Student: The target is a SnoaL-like protein from Geodermatophilus, and the site mixes oily side chains with aspartates and exposed backbone. How can an antibody cover the oily parts without leaving polar groups stripped of water and short of partners?

The target sequence is: MTVSEQHDPVAAYGAAWLATDEQDRRALLARAWAPDGVYCDPLDLVTGREALAAHIAATQASLAGGRVEVTGEPTRHHDSALFHWRITDASGATVLTGLDVVQFDDAGRIRRLTGFFDDAPAAS

The starting antibody Fv is: VH: QVQLVQSGAEVKKPGASVKVSCKASGYTSRVSFHHWVRQAPGQGLEWMGWIFDILGFNNYTQMFQGRVTMTRDTSISTAYMEVSRLRSDDTAVYYCARDTGWERLYFGHLVWGKGTTVTVSS VL: QSALTQPPSASGSPGQSVTISCTGTSSDDGRLISWSWYQQHPGKAPKLMIYEDSKRISGVPDRFSGSKSGNTASLTVSGLQAEDEADYYCSSFGITKRFVFGGGTKLTVL

Modelled complex:
């Protein structure tokens, strides 16, 4: 593991989604997230670290043992990054995938995240 | 084509609960929403809420907050809507409707079930 | 709550055009995001006719058209036919993803 991974705001953001302790999650978001950063996905729009921490905790509770994980390496340029993610259920089966586009502030923290869901094919 | 099959008509007394089911058959996307909409006799359509099937998140209209529960069982492609503490003015046809949108612009793109008549009388 | 205002009735003769209006705003930020129109015949479930303000569902005749100007959506039915006699509902939603329906318009073909 490299020093850049320790200071990577995307890695810290991903870790916040895996954290189960509220204090750990808040510390990770303090590293990853601008104080007034905006989280936006197809279902929710959330502003600020405290609201985002609550959103993560509520999502984890709804998943009932499932996980939200950043996958692969982010693609980066200028003040932006794109990364993929997956949601698995308690059995480990993937139930949803998608991607996020993020923009960083001058301190290198996420100031805006826009997420998209992948369309999952249905069996015929 | 997707078809939505709702459970049969119900007759209930005031104070009881009713649970209506809505089974999807045929081709379905796993990223979908089920809306529940009711229509009292001679009245217009009233949106009750939605559930996001894959994650179980829901959003209820304020009037029904605390009396409505929307759930699903993805293993049998079935959504459920339960109304508790029924009153006579809950008499209505209850529709489920599938929204194939997973993005904000699709929330007006509903495919409807045939409805379930719930009659509340003493 | 019916935050969308429609006329309660409209009428026209066969072959004429009728326009049904639908006006409203979201309680969230005042803006409604996407407008839809549904047709409902007696005893039947509603049927989606127009989505995303003006897009027709496959199979809906092109004599049904939707448009939007400011916070007012319009459904125009041209070339009226007897089978167009039905109730018509507009719907929309704001940023919080809460749906709302208009009160409905009973279209009579004279």
């Amino acid at each position: 593991m490299t020093v850049s991974e320790q200071h990577d705001p995307v890695a810290a953001y991903g870790a916040a989604w895996l954290a189960t302790d509220e204090q750990d999650r808040r510390a990770l978001l303090a590293r990853a997230w601008a104080p007034d950063g905006v989280y936006c996905d197809p279902l929710d729009l959330v502003t600020g670290r405290e609201a985002l921490a609550a959103h993560i905790a509520a999502t984890q509770a709804s998943l009932a043992g499932g996980r939200v994980e950043v996958t692969g390496e982010p693609t980066r340029h200028h003040d932006s990054a794109l990364f993929h993610w997956r949601i698995t259920d308690a059995s480990g089966a993937t139930v949803l995938t998608g991607l996020d586009v993020v923009q960083f502030d001058d301190a290198g923290r996420i100031r805006r995240l826009t997420g998209f869901f992948d369309d999952a094919p249905a069996a015929s | 084509q997707v078809q939505l099959v709702q459970s049969g008509a119900e007759v209930k007394k005031p104070g009881a609960s009713v649970k209506v089911s809505c089974k999807a058959s045929g081709y379905t996307s796993r990223v979908s929403f089920h809306h529940w909409v009711r229509q009292a006799p001679g009245q217009g359509l009233e949106w009750m809420g939605w559930i996001f099937d894959i994650l179980g998140f829901n959003n209820y209209t304020q009037m029904f907050q605390g009396r409505v529960t929307m759930t699903r069982d993805t293993s049998i492609s079935t959504a459920y809507m339960e109304v508790s503490r029924l009153r006579s003015d809950d008499t209505a046809v209850y529709y489920c409707a599938r929204d194939t949108g997973w993005e904000r612009l699709y929330f007006g793109h509903l495919v409807w079930g045939k409805g379930t008549t719930v009659t509340v009388s003493s | 709550q019916s935050a969308l205002t429609q006329p309660p009735s409209a009428s026209g003769s066969p072959g004429q055009s009728v326009t049904i209006s639908c006006t409203g705003t979201s309680s969230d930020d005042g803006r409604l995001i996407s407008w839809s129109w549904y047709q409902q015949h007696p005893g039947k479930a509603p049927k989606l006719m127009i989505y995303e303000d003006s897009k027709r569902i496959s199979g809906v005749p092109d004599r049904f058209s939707g448009s939007k100007s400011g916070n007012t959506a319009s459904l125009t039915v041209s070339g009226l036919q007897a089978e167009d006699e039905a109730d018509y509902y507009c719907s929309s939603f704001g940023i919080t993803k809460r749906f709302v329906f208009g009160g409905g318009t009973k279209l009579t073909v004279l």

Tutor: We can compare each variant with the parent, the best design so far. Every structure and verdict here is a prediction model's view of the interface, and none is a laboratory measurement. HC and LC mark the antibody's heavy and light chains, each numbered sequentially.

Student: What does HC S to V at position 29 do?

Tutor: It ranks worse. HC S29 hydrogen-bonds to target D119, and with valine the model finds no reliable pose. Valine has no hydroxyl, so the aspartate probably loses a useful partner.

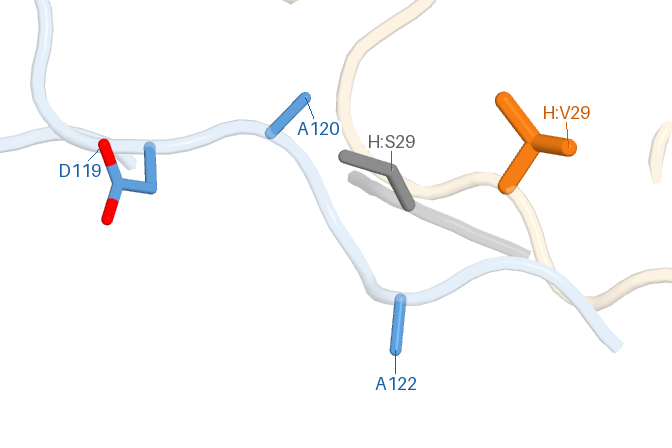
HC S to V at position 29, with the old side chain gray, the new one orange, and target D119, A120 and A122 blue. Throughout, dashed lines are the polar contacts of just the one model drawn; the description keeps to bonds found in a majority of the models.

Student: What about HC T to N at position 28, HC F to L at 52 and LC K to T at 97?

Tutor: Predicted binding is far weaker. In the parent, HC F52 rests against target L43 and F117, while HC T28 grazes target A122 and LC K97 grazes target P42 and L43. The variant cannot be placed with confidence, and any of the three mutations could contribute.

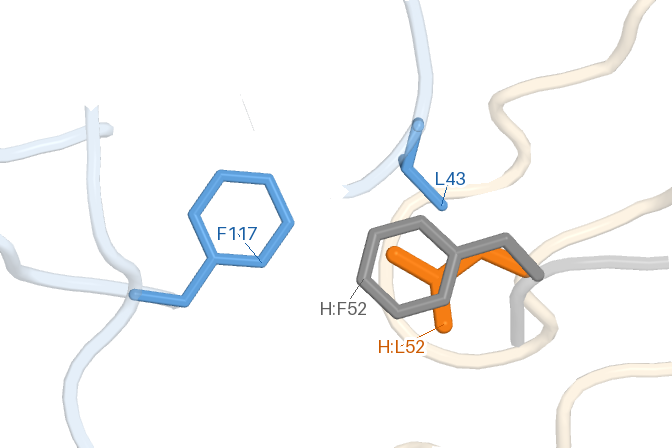
HC F to L at position 52, with target L43 and F117.

Student: And HC F to L at position 52 alone?

Tutor: That is expected to hurt, though less severely. The pose is again uncertain. Leucine is still oily, but it probably cannot span target L43 and F117 as the broad ring does.

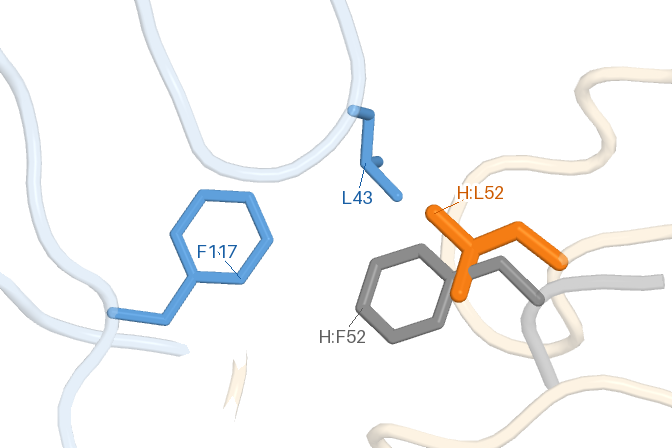
HC F to L at position 52, beside target L43 and F117.

Student: How does HC F to D at position 57 fare?

Tutor: It ranks far worse. HC F57 lies against target L43, T59 and S62, and aspartate leaves no dependable pose. Losing the ring while putting a negative charge near target D44 is a plausible cause.

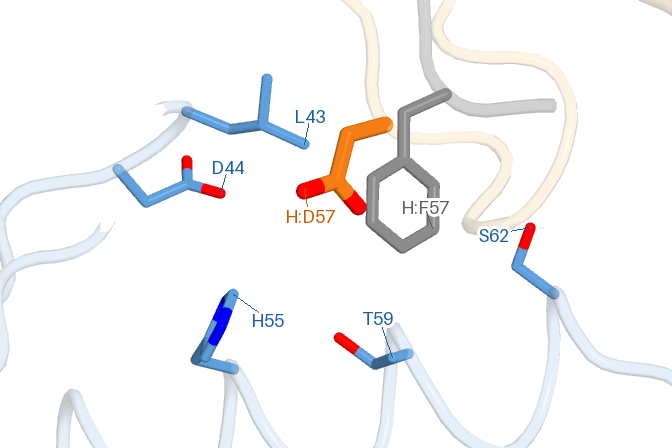
HC F to D at position 57, with target L43, D44, H55, T59 and S62.

Student: What about HC L to I at position 55?

Tutor: Predicted binding is stronger, and this becomes the parent. Isoleucine keeps leucine's contacts with target L63 and I87, and its backbone now hydrogen-bonds to target S62. HC W50 also gains contact with target L43, and HC F57 with target H55. Moving the side chain's branch point may seat the loop differently.

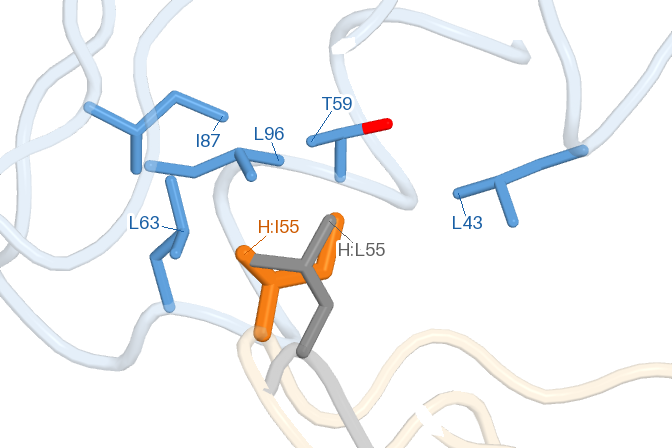
HC L to I at position 55, with target L43, T59, L63, I87 and L96.

Student: And LC K to G at position 97?

Tutor: By the model, it is far less likely to bind. In this parent, LC K97 hydrogen-bonds to the backbone of target P42; with glycine, no clear pose emerges. Glycine removes the long polar side chain and may also loosen the loop.

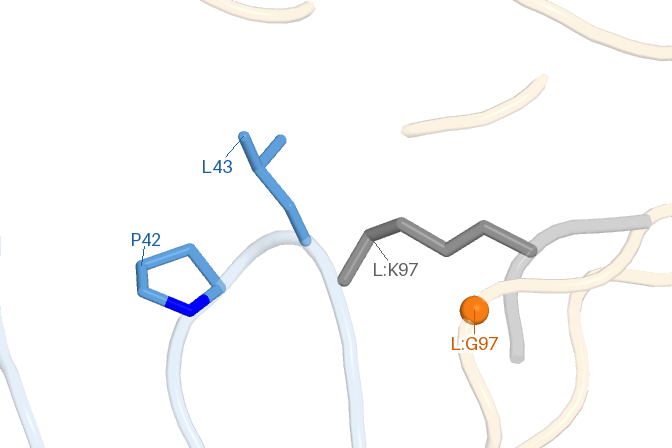
LC K to G at position 97, with target P42 and L43.

Student: Suppose we combine HC R to T at position 30, HC E to Q at 103 and LC K to R at 97.

Tutor: The variant ranks better, and all three carry forward. LC R97 bonds to the backbone of target D41 in place of P42, and lies against target L43 and D44. HC Q103 brushes target D119, where glutamate had no steady contact, and HC position 30 stays unengaged. Arginine's broad hydrogen-bonding tip and the removal of glutamate's charge may both suit this acidic surface, but neither is isolated.

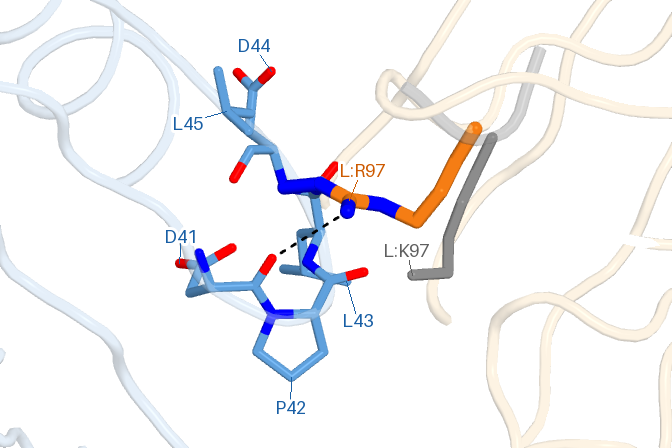
LC K to R at position 97, with target D41, P42, L43, D44 and L45.

Student: What of HC I to F at position 54, I to T at 55 and F to E at 57?

Tutor: They are predicted to destabilize the complex greatly. In the parent, HC I54 meets target V95, HC I55 meets target L63 and I87, and HC F57 meets target L43, H55 and T59. The variant has no trustworthy pose. Added bulk, polarity and charge could each disturb this largely oily patch.

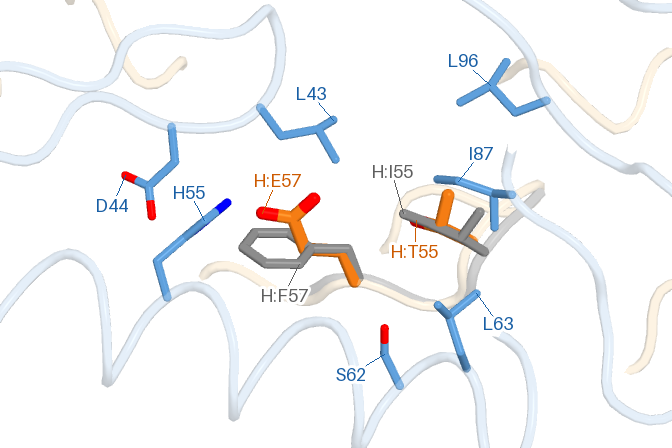
HC I to T at position 55 and F to E at 57, laid onto the parent's pose, with target L43, D44, H55, S62, L63 and I87.

Student: How about HC F to H at position 57, HC Q to Y at 103 and LC R to Y at 97?

Tutor: That ranks far worse. HC H57 keeps target L43 and H55 and gains a hydrogen bond to target D44, but loses target T59. HC Y103 still only brushes target D119. LC Y97 touches target P42 in place of all arginine's contacts. HC V31 also leaves target A120, and LC I95 leaves target L45. The new bond apparently cannot repay these losses.

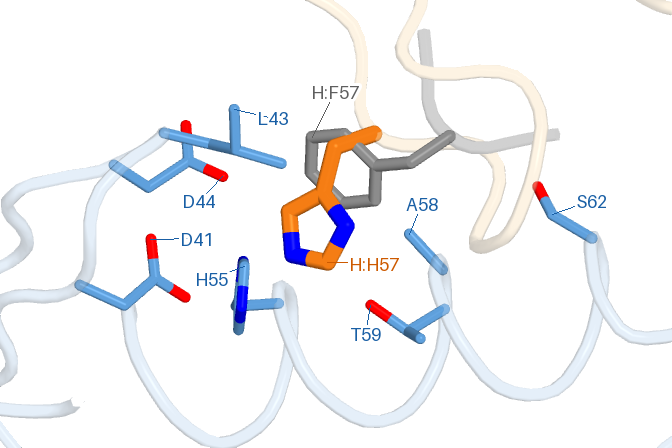
HC F to H at position 57, with target L43, D44, H55 and T59.

Student: And HC V to Y at position 31, I to S at 55 and G to K at 56, with LC R to Q at 97?

Tutor: Predicted binding is much weaker. The model cannot settle on a pose. In the parent, HC V31 touches target A120 and HC G56 skims target S62, so larger residues may crowd them. The oily contacts of HC I55 and the backbone bond made by LC R97 are also at risk, so the cause stays open.

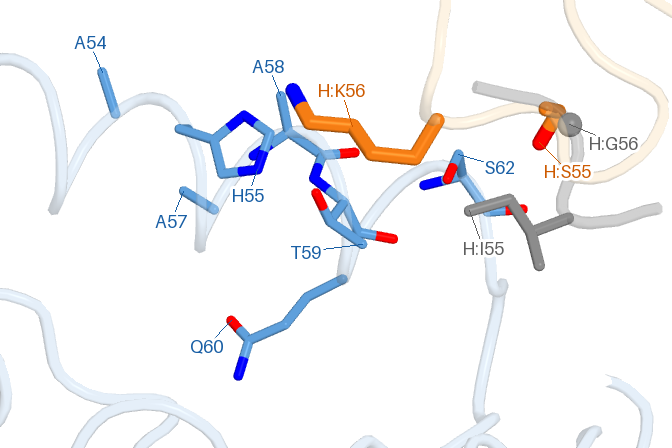
HC I to S at position 55 and G to K at 56, laid onto the parent's pose, with target H55, A58, T59 and S62.

Student: What does HC I to F at position 54 do by itself?

Tutor: It is expected to hurt badly. HC I54 sits against target V95, while phenylalanine yields no convincing pose. Both are hydrophobic, which suggests that size and shape matter here.

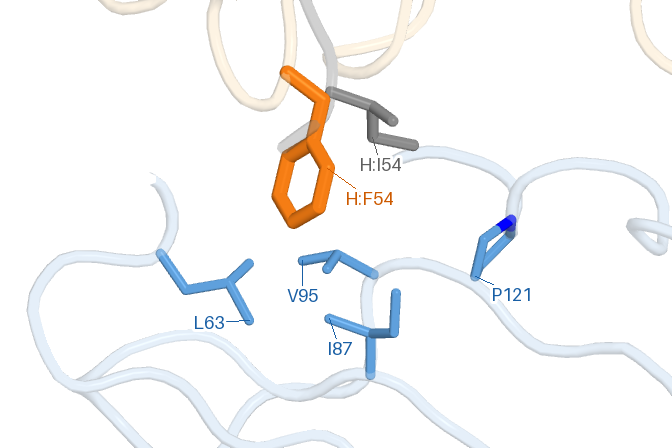
HC I to F at position 54, with target L63, I87, V95 and P121.

Student: What about HC F to Y at position 52, L to R at 105 and Y to R at 106, plus LC I to A at 95?

Tutor: This variant is far less likely to bind, by the model. HC Y52 keeps target L43 and F117 and adds target L96. However, the shorter LC A95 no longer reaches target L45, and HC I55 loses its backbone bond to target S62. HC positions 105 and 106 have no lasting contact before or after. Tyrosine itself cannot be judged from this mixture.

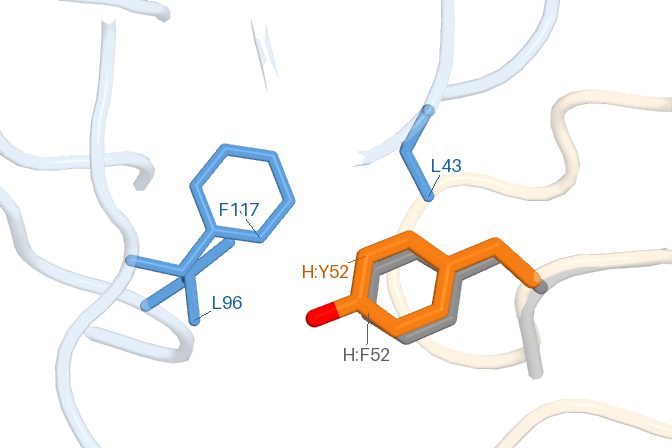
HC F to Y at position 52, with target L43, L96 and F117.

Student: And HC Y to L at position 106?

Tutor: It ranks about the same, so the parent stays. Neither side chain holds a steady contact with the target, which fits the lack of change.

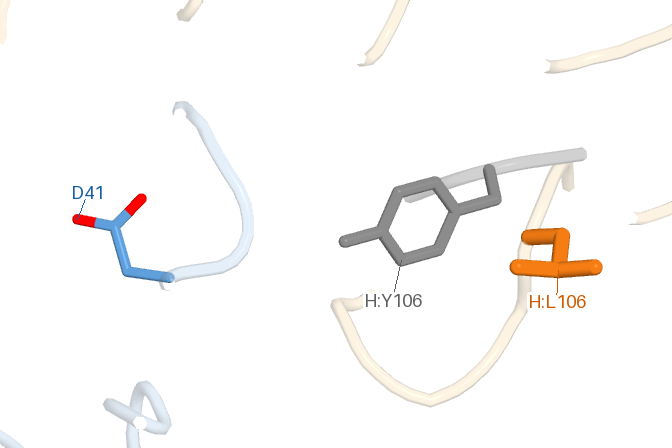
HC Y to L at position 106, with target D41.

Student: How about HC I to R at position 55, F to L at 57 and L to T at 105, with LC I to V at 95?

Tutor: The model predicts a large destabilization of the complex. No pose is reliable. Arginine brings charge to where HC I55 meets target L63 and I87, HC position 57 loses its ring, and LC position 95 shortens beside target L45. Any could matter, while HC L105 has no steady contact to lose.

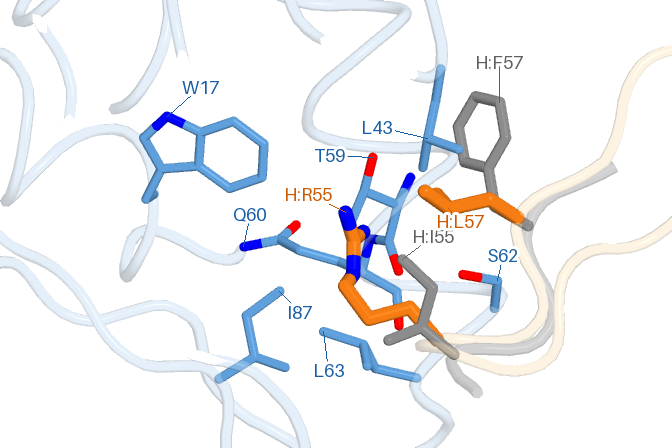
HC I to R at position 55 and F to L at 57, laid onto the parent's pose, with target L43, T59, S62, L63 and I87.

Student: What of HC T to L at position 30, I to L at 55, G to Q at 101 and W to S at 102?

Tutor: Predicted binding is stronger, and all four enter the parent. The pose shifts. HC L30, unlike threonine, engages the target's tail, bonding backbone to backbone with target A120 and resting on target A122. HC T28 gains a similar bond with target A122, HC S29 bonds to target D119, and HC V31 reaches target F117, which HC position 102 releases.

HC L55 keeps target I87 but trades target S62 and L63 for L96. HC F57 leaves target H55, and HC position 101 remains unengaged. The hold on the tail plausibly outweighs the losses, though no single mutation can take the credit, including the return to leucine.

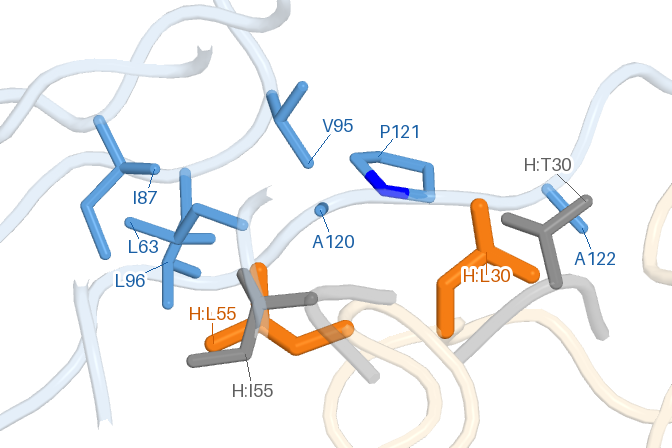
HC I to L at position 55 and T to L at 30, with target L63, I87, L96, A120 and A122.

Student: And HC F to K at position 57, HC L to A at 110 and LC L to G at 32?

Tutor: Together they rank worse. HC K57 forms a salt bridge with target D44 and touches target L43, giving up the ring's contacts with target T59, S62 and L63. The other two positions lack steady contacts either way. HC S29 and L30 also lose their bonds to the tail, which may cost more than the salt bridge returns.

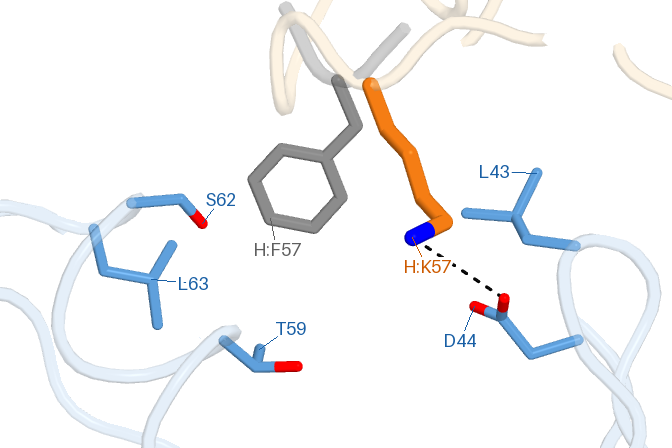
HC F to K at position 57, with target L43, D44, T59, S62 and L63.

Student: What about HC I to L at position 54, D to G at 99 and Y to L at 106?

Tutor: They are expected to hurt. HC L54 keeps target V95 and L96, HC L106 now grazes target P42, and HC position 99 stays unengaged. HC V31 gains target L96, and HC L55 regains target S62 and L63. Yet HC S29 and L30 again release the tail. That may explain the result, though the contacts do not show which mutation causes it.

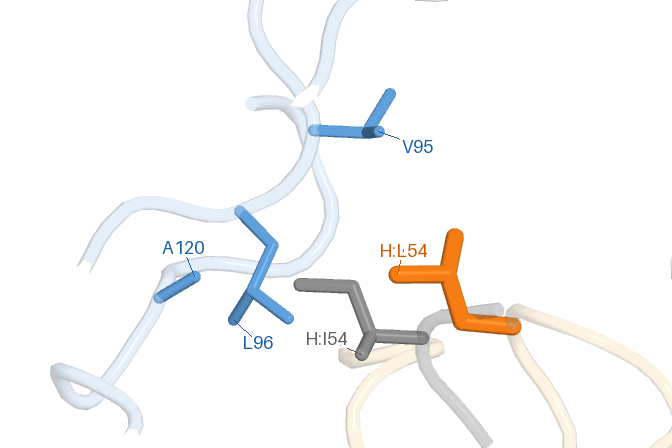
HC I to L at position 54, with target V95, L96 and A120.

Student: Which design comes out best overall?

Tutor: The current parent, which ranks far better than the start and has a confidently predicted interface. Its net mutations are HC R to L at position 30, G to Q at 101, W to S at 102 and E to Q at 103, plus LC K to R at 97.

Its sequence is: VH: QVQLVQSGAEVKKPGASVKVSCKASGYTSLVSFHHWVRQAPGQGLEWMGWIFDILGFNNYTQMFQGRVTMTRDTSISTAYMEVSRLRSDDTAVYYCARDTQSQRLYFGHLVWGKGTTVTVSS VL: QSALTQPPSASGSPGQSVTISCTGTSSDDGRLISWSWYQQHPGKAPKLMIYEDSKRISGVPDRFSGSKSGNTASLTVSGLQAEDEADYYCSSFGITRRFVFGGGTKLTVL

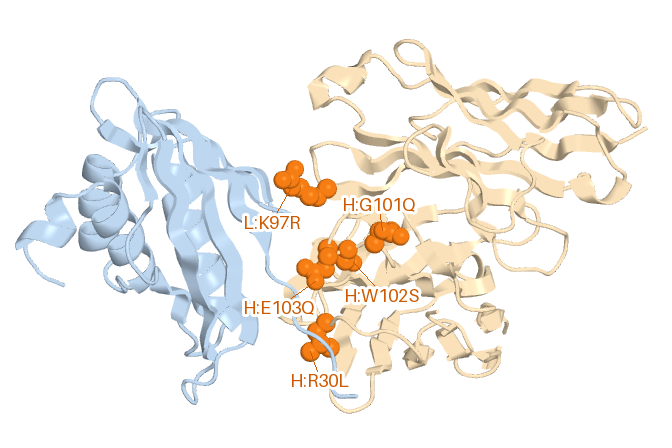
The whole final complex, with the target pale blue, the binder pale orange and side chains that differ from the start as orange spheres.

Student: So what does this target want from a binder?

Tutor: The predictions favor a closely fitted hydrophobic center: phenylalanine at HC 52 against target L43 and F117, phenylalanine at HC 57 along the target helix, isoleucine at HC 54 on target V95 and L96, and leucine or isoleucine at HC 55 on target I87.

Around it, they favor hydrogen bonds. On one side, the hydroxyl of HC S29 meets target D119 and the backbones of HC T28 and L30 pair with the tail, with HC V31 and a neutral HC Q103 alongside. On the other, a long, positive LC R97 bonds to the backbone of target D41 and D44, while LC I95 covers target L45.

They disfavor valine at HC 29, leucine at HC 52, a bulky ring at HC 54, an acid at HC 57 and glycine at LC 97. Less directly, the combined variants argue against polar residues at HC 55, and against gaining a new contact at the expense of the oily center or the hold on the tail.